# Designing a minibinder against an immunity protein 45 domain

The target was an Immunity protein 45 domain-containing protein from Bacteroidota.

Target sequence: MEQRSRLLDYKQDISRGCVFRCKAKYPYEEVVDFMVAESFDNGELRYVLYVISGYKAGSLLVRLPKDALSTNFGLNWKWVVENWNDWIYLDCGVEDVWVVEKSVPTLD

Starting binder sequence: GPPDSERYFQEAYQNAYEEYFRVRREAEAAGEDPDEAAANLKYTKEELRALRRMQQIGFDPDLTPEEALRLV

Modelled complex:
């Protein structure tokens, strides 16, 4: 059984590998999944969102600014909530976003 | 890396987008108004959001940000 929480209720750092599940519009299907992933820019850690569902799977949605980083690990939840509607995925309001956690680790 | 016409717009947008956040962050740290600091940037918040929208839906990869803004 899939564990998921509404983004607005998640209230904790969002780890790499977590998925934002969103109601979607063109160019995506009716639902789209964006996975939180690490990226490095000039040796500095950044987080990105990759599309992992549908025909656009594997593409980059956005590279998040340094402001999105948690002081501990992952994405700062408050920043994500406050900036979702303006900057992250404009076709899905923050109130309609789900966070889906994955239990299986990956090696990159 | 090698030049890529599809990446020209993406890089220009990403740089402007990150500069917007950087300028606001630095203003807040200095006790200054972040909205005023961002007002001095090349693109307004609304222009950046429009460019974000065009990036999201896929558009002509050879457009400059200025050309793309004229289409929206």
């Amino acid at each position: 059984m899939e564990q998921r929480s509404r983004l607005l209720d998640y209230k904790q750092d969002i780890s790499r590998g977590c998925v934002f599940r969103c109601k979607a519009k063109y160019p995506y299907e009716e639902v789209v999944d964006f996975m939180v992933a690490e990226s490095f820019d000039n040796g500095e850690l950044r987080y990105v969102l990759y599309v992992i569902s549908g025909y656009k799977a594997g593409s980059l949605l956005v590279r998040l600014p340094k402001d999105a980083l948690s002081t501990n690990f992952g994405l700062n939840w408050k920043w994500v909530v406050e900036n979702w509607n303006d900057w992250i995925y404009l076709d899905c309001g923050v109130e309609d976003v789900w966070v889906v956690e994955k239990s299986v680790p990956t090696l990159d | 890396g090698p030049p890529d016409s599809e990446r020209y717009f993406q890089e220009a947008y990403q740089n402007a987008y990150e500069e917007y956040f950087r300028v606001r962050r630095e203003a807040e740290a200095a006790g200054e108004d972040p909205d005023e600091a961002a007002a001095n940037l090349k693109y307004t918040k609304e222009e950046l959001r429009a460019l974000r929208r065009m990036q999201q839906i896929g558009f002509d990869p050879d457009l400059t940000p200025e050309e793309a803004l004229r289409l929206v």

Every structure and effect on binding described here is a computed estimate, presumably reasonable but never measured.

## 1. R7Y and L63M

With R7Y and L63M, both in binder loops, predicted affinity decreased. Neither original residue had a steady hold on the target, and the mutant could not be placed confidently, so the contacts left the decline unexplained. The starting design remained the parent sequence.

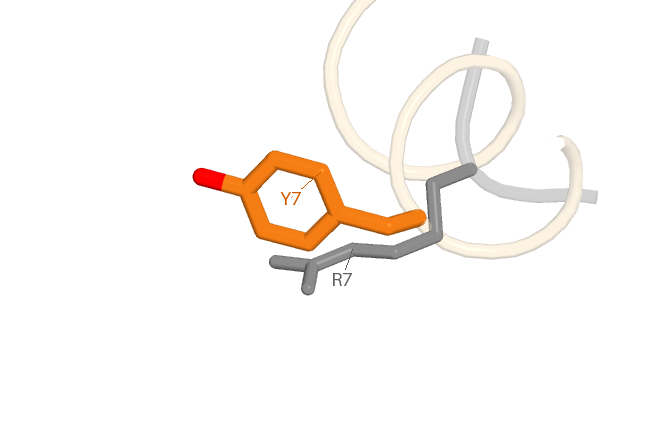
R7Y is shown with no target residue near enough to draw; in the close-ups, old side chains are gray, new ones orange and target residues blue. These views use one predicted model apiece and draw its polar contacts as dashes; the text follows the consensus of the predictions, so the two can differ.

## 2. F21Y, R25M, R53Q and Q56D

F21Y and R25M in helix 1, with R53Q and Q56D in helix 3, made predicted affinity fall sharply. The mutant had no reliable pose. Binder R25 and R53 had formed salt bridges with target D67 and D91, which neutral side chains cannot do. The new aspartate may also have repelled target D91, previously a hydrogen-bond partner of binder Q56.

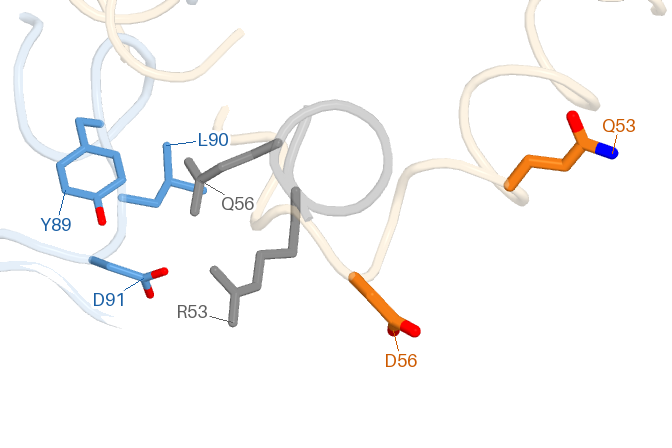
Q56D and R53Q are overlaid on the parent's pose beside target Y89, L90 and D91.

## 3. R49E, Q56A and I57L

The predicted effect of R49E, Q56A and I57L, all in helix 3, was strongly negative. Binder R49 had paired with target D86 and lain against target W87, so glutamate probably turned attraction into repulsion. Alanine could not supply the side-chain hydrogen bond of binder Q56, while binder I57 had only grazed the target. The mutant's placement was uncertain.

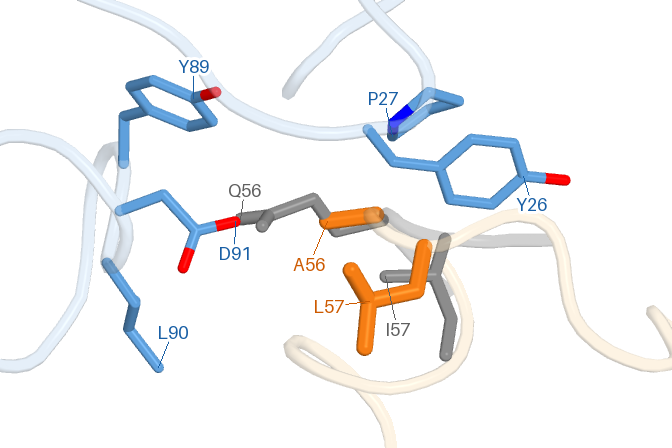
Q56A and I57L are overlaid on the parent's pose with target Y26, P27, Y89, L90 and D91.

## 4. R7Y and Q14E

When R7Y was paired with Q14E in helix 1, the modelled interface deteriorated. Binder Q14 had rested against target R63 and hydrogen-bonded to its backbone. Glutamate barely reached that arginine, despite its complementary charge, and binder Y7 found no steady partner. The pose shifted, and binder Y17 lost contact with target V62.

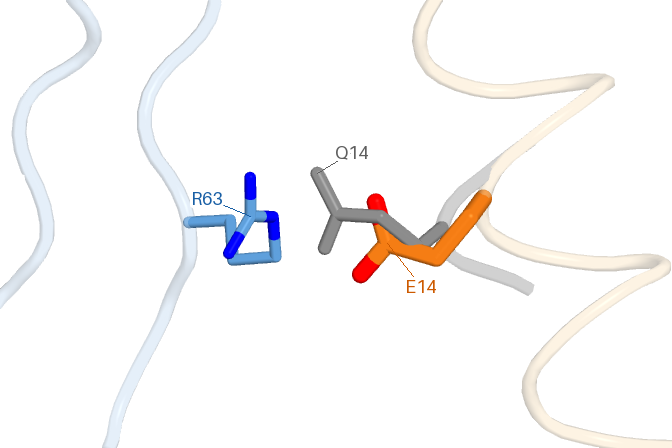
Q14E is shown beside target R63.

## 5. L48M and Q56R

Predicted affinity fell with L48M and Q56R in helix 3. Methionine lay against target W87, as leucine had. Arginine, however, only brushed target K56 and Y89, giving up the glutamine's packing on Y89 and its hydrogen bond to target D91. Binder R53 also lost its salt bridge to D91, suggesting that the trouble lay around this target loop.

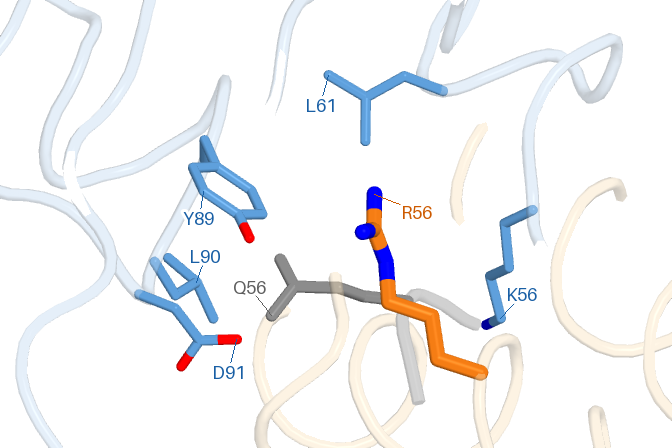
Q56R is shown among target K56, L61, Y89, L90 and D91.

## 6. Y17M, E18N and L48S

Y17M and E18N in helix 1, together with L48S in helix 3, greatly decreased predicted affinity. Binder Y17 had covered target V62, P65 and W87, binder L48 had also touched W87, and binder E18 had paired with target R46. No dependable pose emerged, plausibly because the mutant gave up both nonpolar cover and a salt bridge.

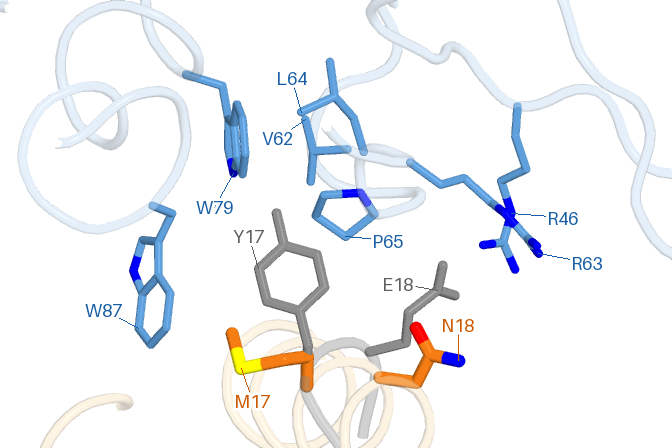
Y17M and E18N are overlaid on the parent's pose with target R46, V62, R63, L64, P65, W79 and W87.

## 7. R7Y, Q14E, Y17F and I57K

Combining R7Y and Q14E with Y17F in helix 1 and I57K in helix 3 increased predicted affinity. Where isoleucine had merely grazed target Y26 and P27, the long, positive lysine formed a salt bridge with target D91 and a hydrogen bond to the Y26 backbone. Binder F17 stayed against target W87 but left V62 and P65. Binder Q56 gained contact with target L61 and a hydrogen bond to the backbone of target I88.

R7Y and Q14E had been unfavorable by themselves, so the gain presumably depended on Y17F, I57K or both. All four replacements entered the parent sequence.

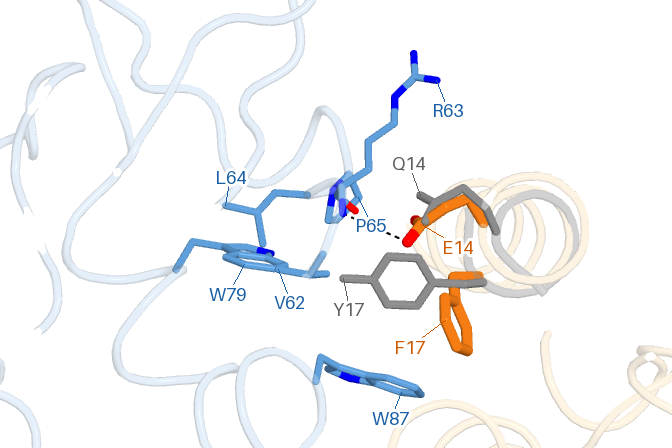
Y17F and Q14E are shown with target V62, R63, L64, P65, W79 and W87.

## 8. E18Q and K57W

With E18Q in helix 1 and K57W in helix 3, the predicted effect was negative. Each replacement removed a salt bridge. Binder Q18 settled against target P65 instead of pairing with R46, and binder W57 offered target D91 only a hydrogen bond. Binder R52 and Q56 also lost hydrogen bonds to the backbone of target W87 and L90, respectively. Neutral contacts apparently made poor substitutes for the charge pairs.

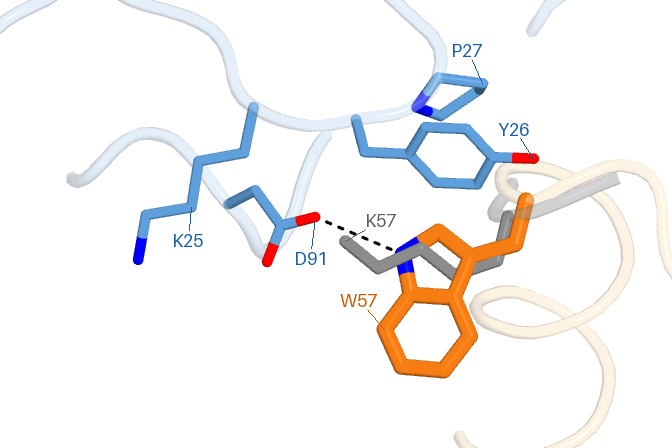
K57W is shown near target K25, Y26, P27 and D91.

## 9. E6K, E14R and L48G

Predicted affinity fell steeply with E6K in the N-terminal loop, E14R in helix 1 and L48G in helix 3, and the pose became unreliable. Binder E6 had no steady partner, but arginine at position 14 could have repelled target R63. Glycine removed the side chain that had lain on target W87 and may also have loosened the helix.

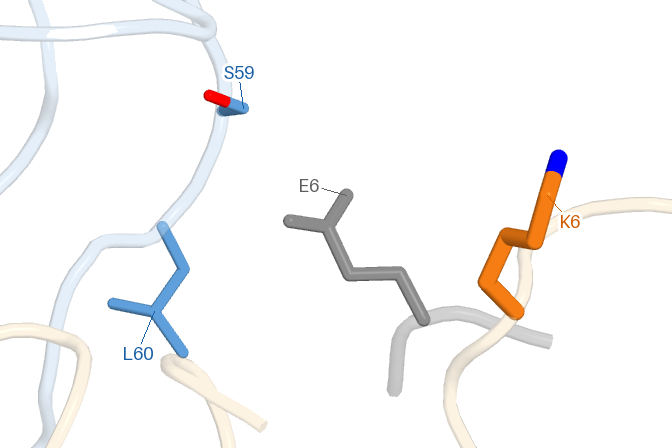
E6K is overlaid on the parent's pose near target S59 and L60.

## 10. E6I, E14H and F21L

The loop replacement E6I, with E14H and F21L in helix 1, made the modelled interface deteriorate markedly. Binder F21 had fitted against target P65, W79 and W87, whereas leucine touched P65 and D67 and reached neither tryptophan. Binder H14 gained packing on target R63 and binder I6 made no steady contact, while the pose shifted. The lost aromatic packing was a plausible cause.

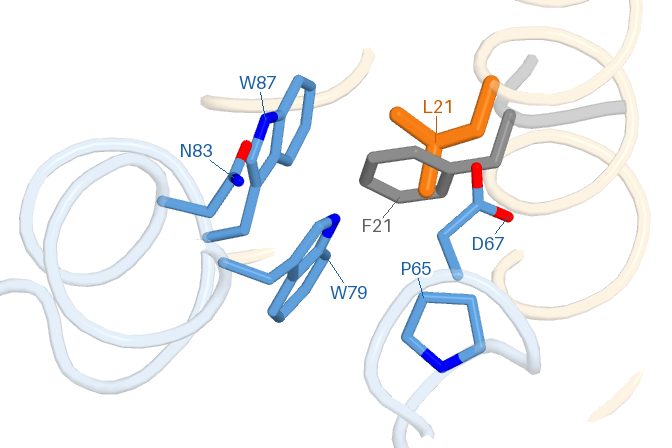
F21L is shown with target P65, D67, W79, N83 and W87.

## 11. E6Q and E14A

E6Q in the loop and E14A in helix 1 brought a large decrease in predicted affinity. The local contacts did not explain it: binder position 6 still had no steady partner, and position 14 still only skimmed target R63. Farther away, binder Q56 lost its contacts with target L61 and I88, although other contacts formed.

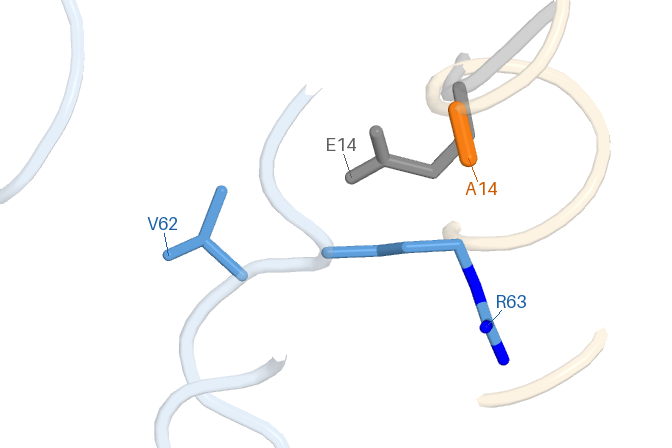
E14A is shown beside target V62 and R63.

## 12. E6V, Y20F and L48I

For E6V in the loop, Y20F in helix 1 and L48I in helix 3, the predicted effect was strongly negative. Binder F20 and I48 both still touched target W87, but binder Q56 let go of target L61 and I88, and binder K57 lost its hydrogen bond to target Y26. Every mutant lacking binder E6 had fared badly, hinting at a role for its charge, although it was never replaced alone.

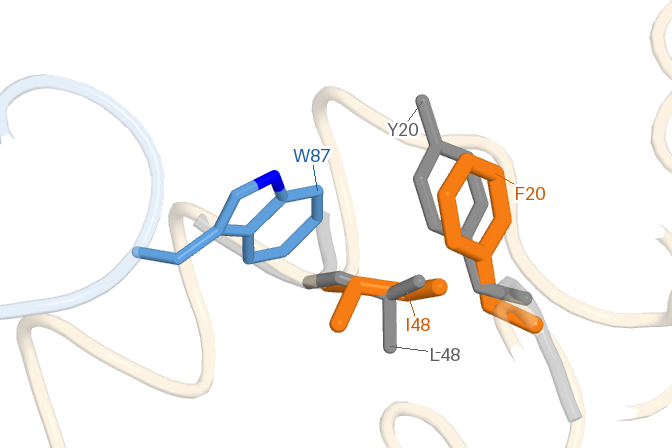
Y20F and L48I are shown with target W87.

## 13. P2L, F21Q, R53E and L63A

P2L and L63A in loops, F21Q in helix 1 and R53E in helix 3 together sent predicted affinity sharply down. Neither loop position had steadily touched the target. Glutamine replaced the ring that had fitted against target P65, W79 and W87, and glutamate put a negative charge where arginine had paired with target D91. Either change could explain why no trustworthy pose was found.

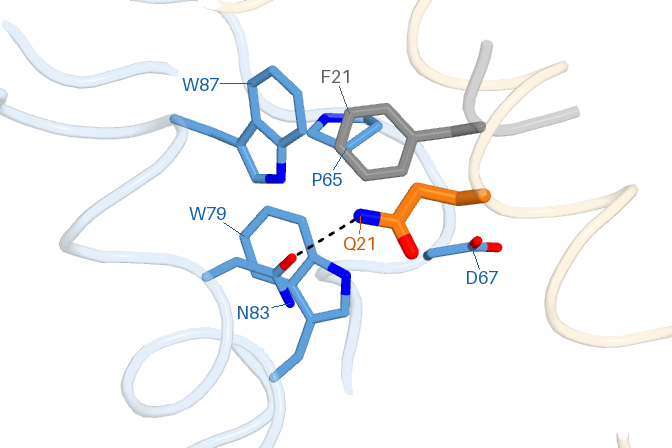
F21Q is shown with target P65, D67, W79, N83 and W87.

## 14. R25D, R49F and Q56F

The modelled interface deteriorated severely with R25D in helix 1 and R49F and Q56F in helix 3, leaving the binder's position uncertain. Binder R25 and R49 had paired with target D67 and D86. Aspartate probably repelled D67, even if it better suited nearby target K66. The phenylalanine side chains could neither pair with D86 nor reproduce the hydrogen bonds from binder Q56 to the backbone of target I88 and L90.

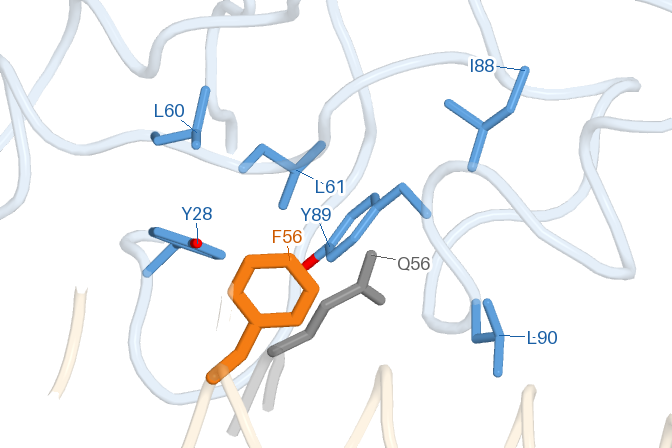
Q56F is overlaid on the parent's pose among target Y28, L60, L61, I88, Y89 and L90.

## 15. F21I, L48F and R52L

F21I in helix 1, with L48F and R52L in helix 3, decreased predicted affinity substantially. All three new side chains touched target W87, but binder I21 no longer reached target P65 or W79. Binder L52 traded the arginine's hydrogen bond to the W87 backbone for nonpolar contact with W87 and L90. A new salt bridge from binder E14 to target R63 apparently did not compensate.

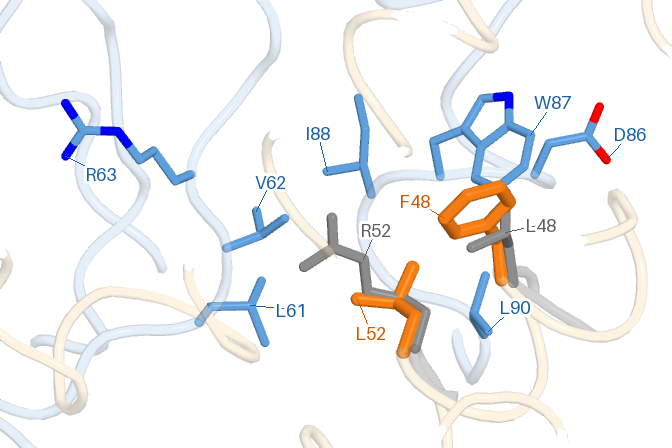
R52L and L48F are shown with target L61, V62, R63, D86, W87, I88 and L90.

## 16. N15D, R53Q and L63M

With N15D in helix 1, R53Q in helix 3 and L63M in a loop, predicted affinity rose. Binder Q53 packed against target L90 instead of pairing with D91, perhaps an affordable exchange because binder K57 already supplied a positive partner. Binder positions 15 and 63 made no steady contact, and binder R49 and K57 each lost a hydrogen bond to the target backbone, so the source of the gain was unclear. All three replacements joined the parent sequence.

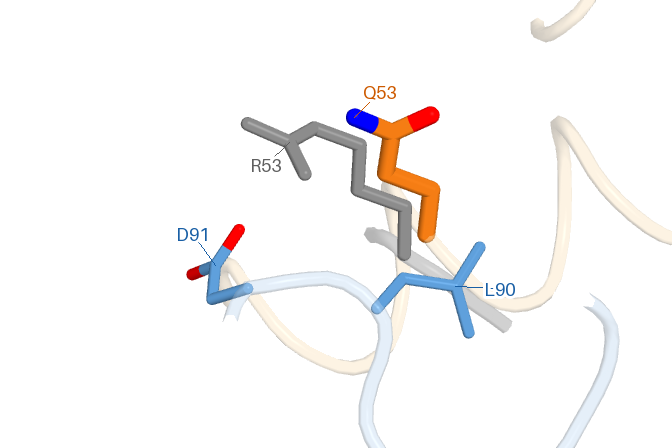
R53Q is shown beside target L90 and D91.

## 17. E18D and Q56Y

E18D in helix 1 and Q56Y in helix 3 had a negative predicted effect. The shorter aspartate kept the salt bridge to target R46 and also contacted target K66. Tyrosine lay against target L61 and Y89 but lost the glutamine's hydrogen bonds to the backbone of target I88 and L90. The pose shifted and binder K57 parted from target D91, losses that probably outweighed the added contacts.

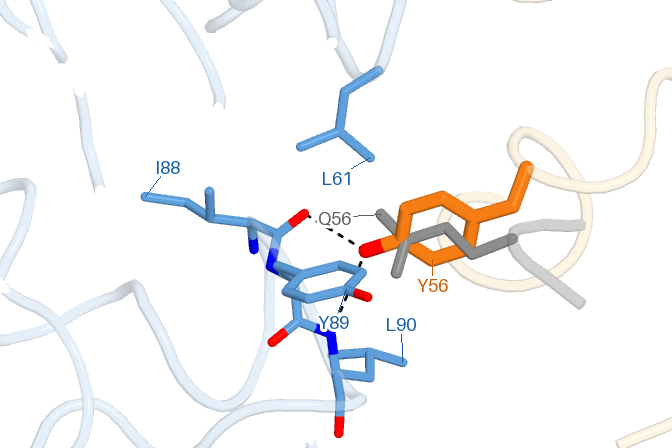
Q56Y is shown with target L61, I88, Y89 and L90.

## 18. E32G and E36A

After E32G in a loop and E36A in helix 2, the modelled interface improved. Neither position steadily touched the target before or afterward, so the contacts offered no explanation. Glycine may have eased a turn, alanine may have steadied the helix, or the reduced negative charge may have helped. Both were kept in the parent sequence.

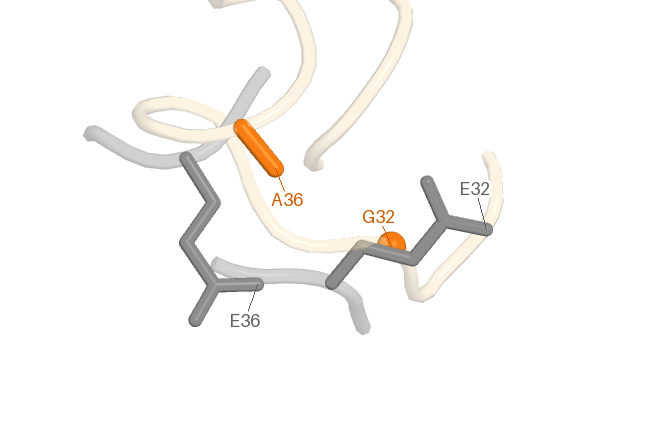
E32G and E36A are shown with no target residue near enough to draw.

## 19. E18L, F21Y, K57V and P61L

Predicted affinity fell heavily with E18L and F21Y in helix 1, K57V in helix 3 and P61L in a loop. The mutant could not be positioned with confidence. Nonpolar residues at binder positions 18 and 57 ruled out the salt bridges to target R46 and D91, and tyrosine's hydroxyl may have fitted poorly among target P65, W79 and W87. Binder P61 had made no steady contact.

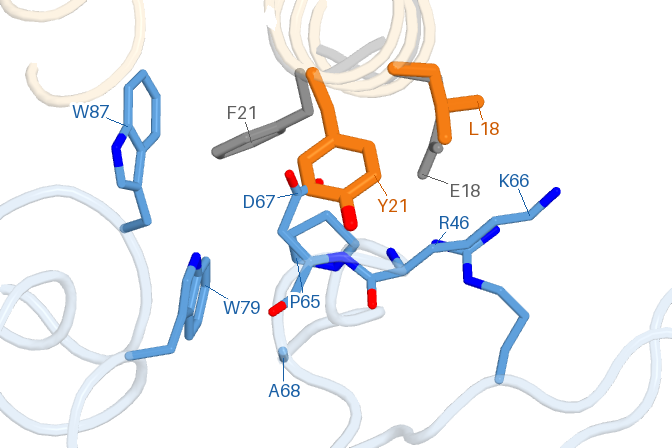
F21Y and E18L are overlaid on the parent's pose with target R46, P65, K66, D67, A68, W79 and W87.

## What the predictions favored

The best design was mutant 18, carrying R7Y, Q14E, N15D, Y17F, E32G, E36A, R53Q, I57K and L63M. Its modelled interface was confident and much improved over the start.

Final binder sequence: GPPDSEYYFQEAYEDAFEEYFRVRREAEAAGGDPDAAAANLKYTKEELRALRQMQQKGFDPDMTPEEALRLV

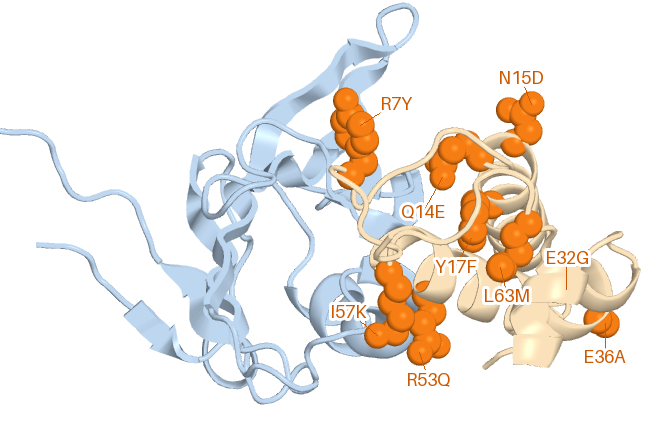
The whole final complex is shown with the target in pale blue, the binder in pale orange and side chains that differ from the start as orange spheres.

The predictions favored aromatic and nonpolar cover around target W87, supplied by binder F17, Y20, F21 and L48. Phenylalanine at position 21 also reached target P65 and W79. In the final model, the binder's N-terminal loop added a second patch: Y7 lay on target S59, Y8 on target F34, V51, K56, L61 and Y89, and F9 on target L60, L61 and R63.

Around these patches, the models favored complementary charges. Acidic binder E11 and E18 met target R63 and R46, while basic binder R25 met target D67, binder K45 and R49 met target D86, and binder K57 met target D91. Hydrogen-bond donors suited the exposed target backbone, with binder R52 reaching W87 and binder Q56 reaching I88 and L90. Neutral binder Q53 rested on target L90.

Although no replacement was tried singly, the predictions argued against removing or reversing the charges in those pairs, replacing binder F21, L48 or Q56, or exchanging R52 for a nonpolar residue. They also favored keeping binder E6, even though it had no steady partner on the target.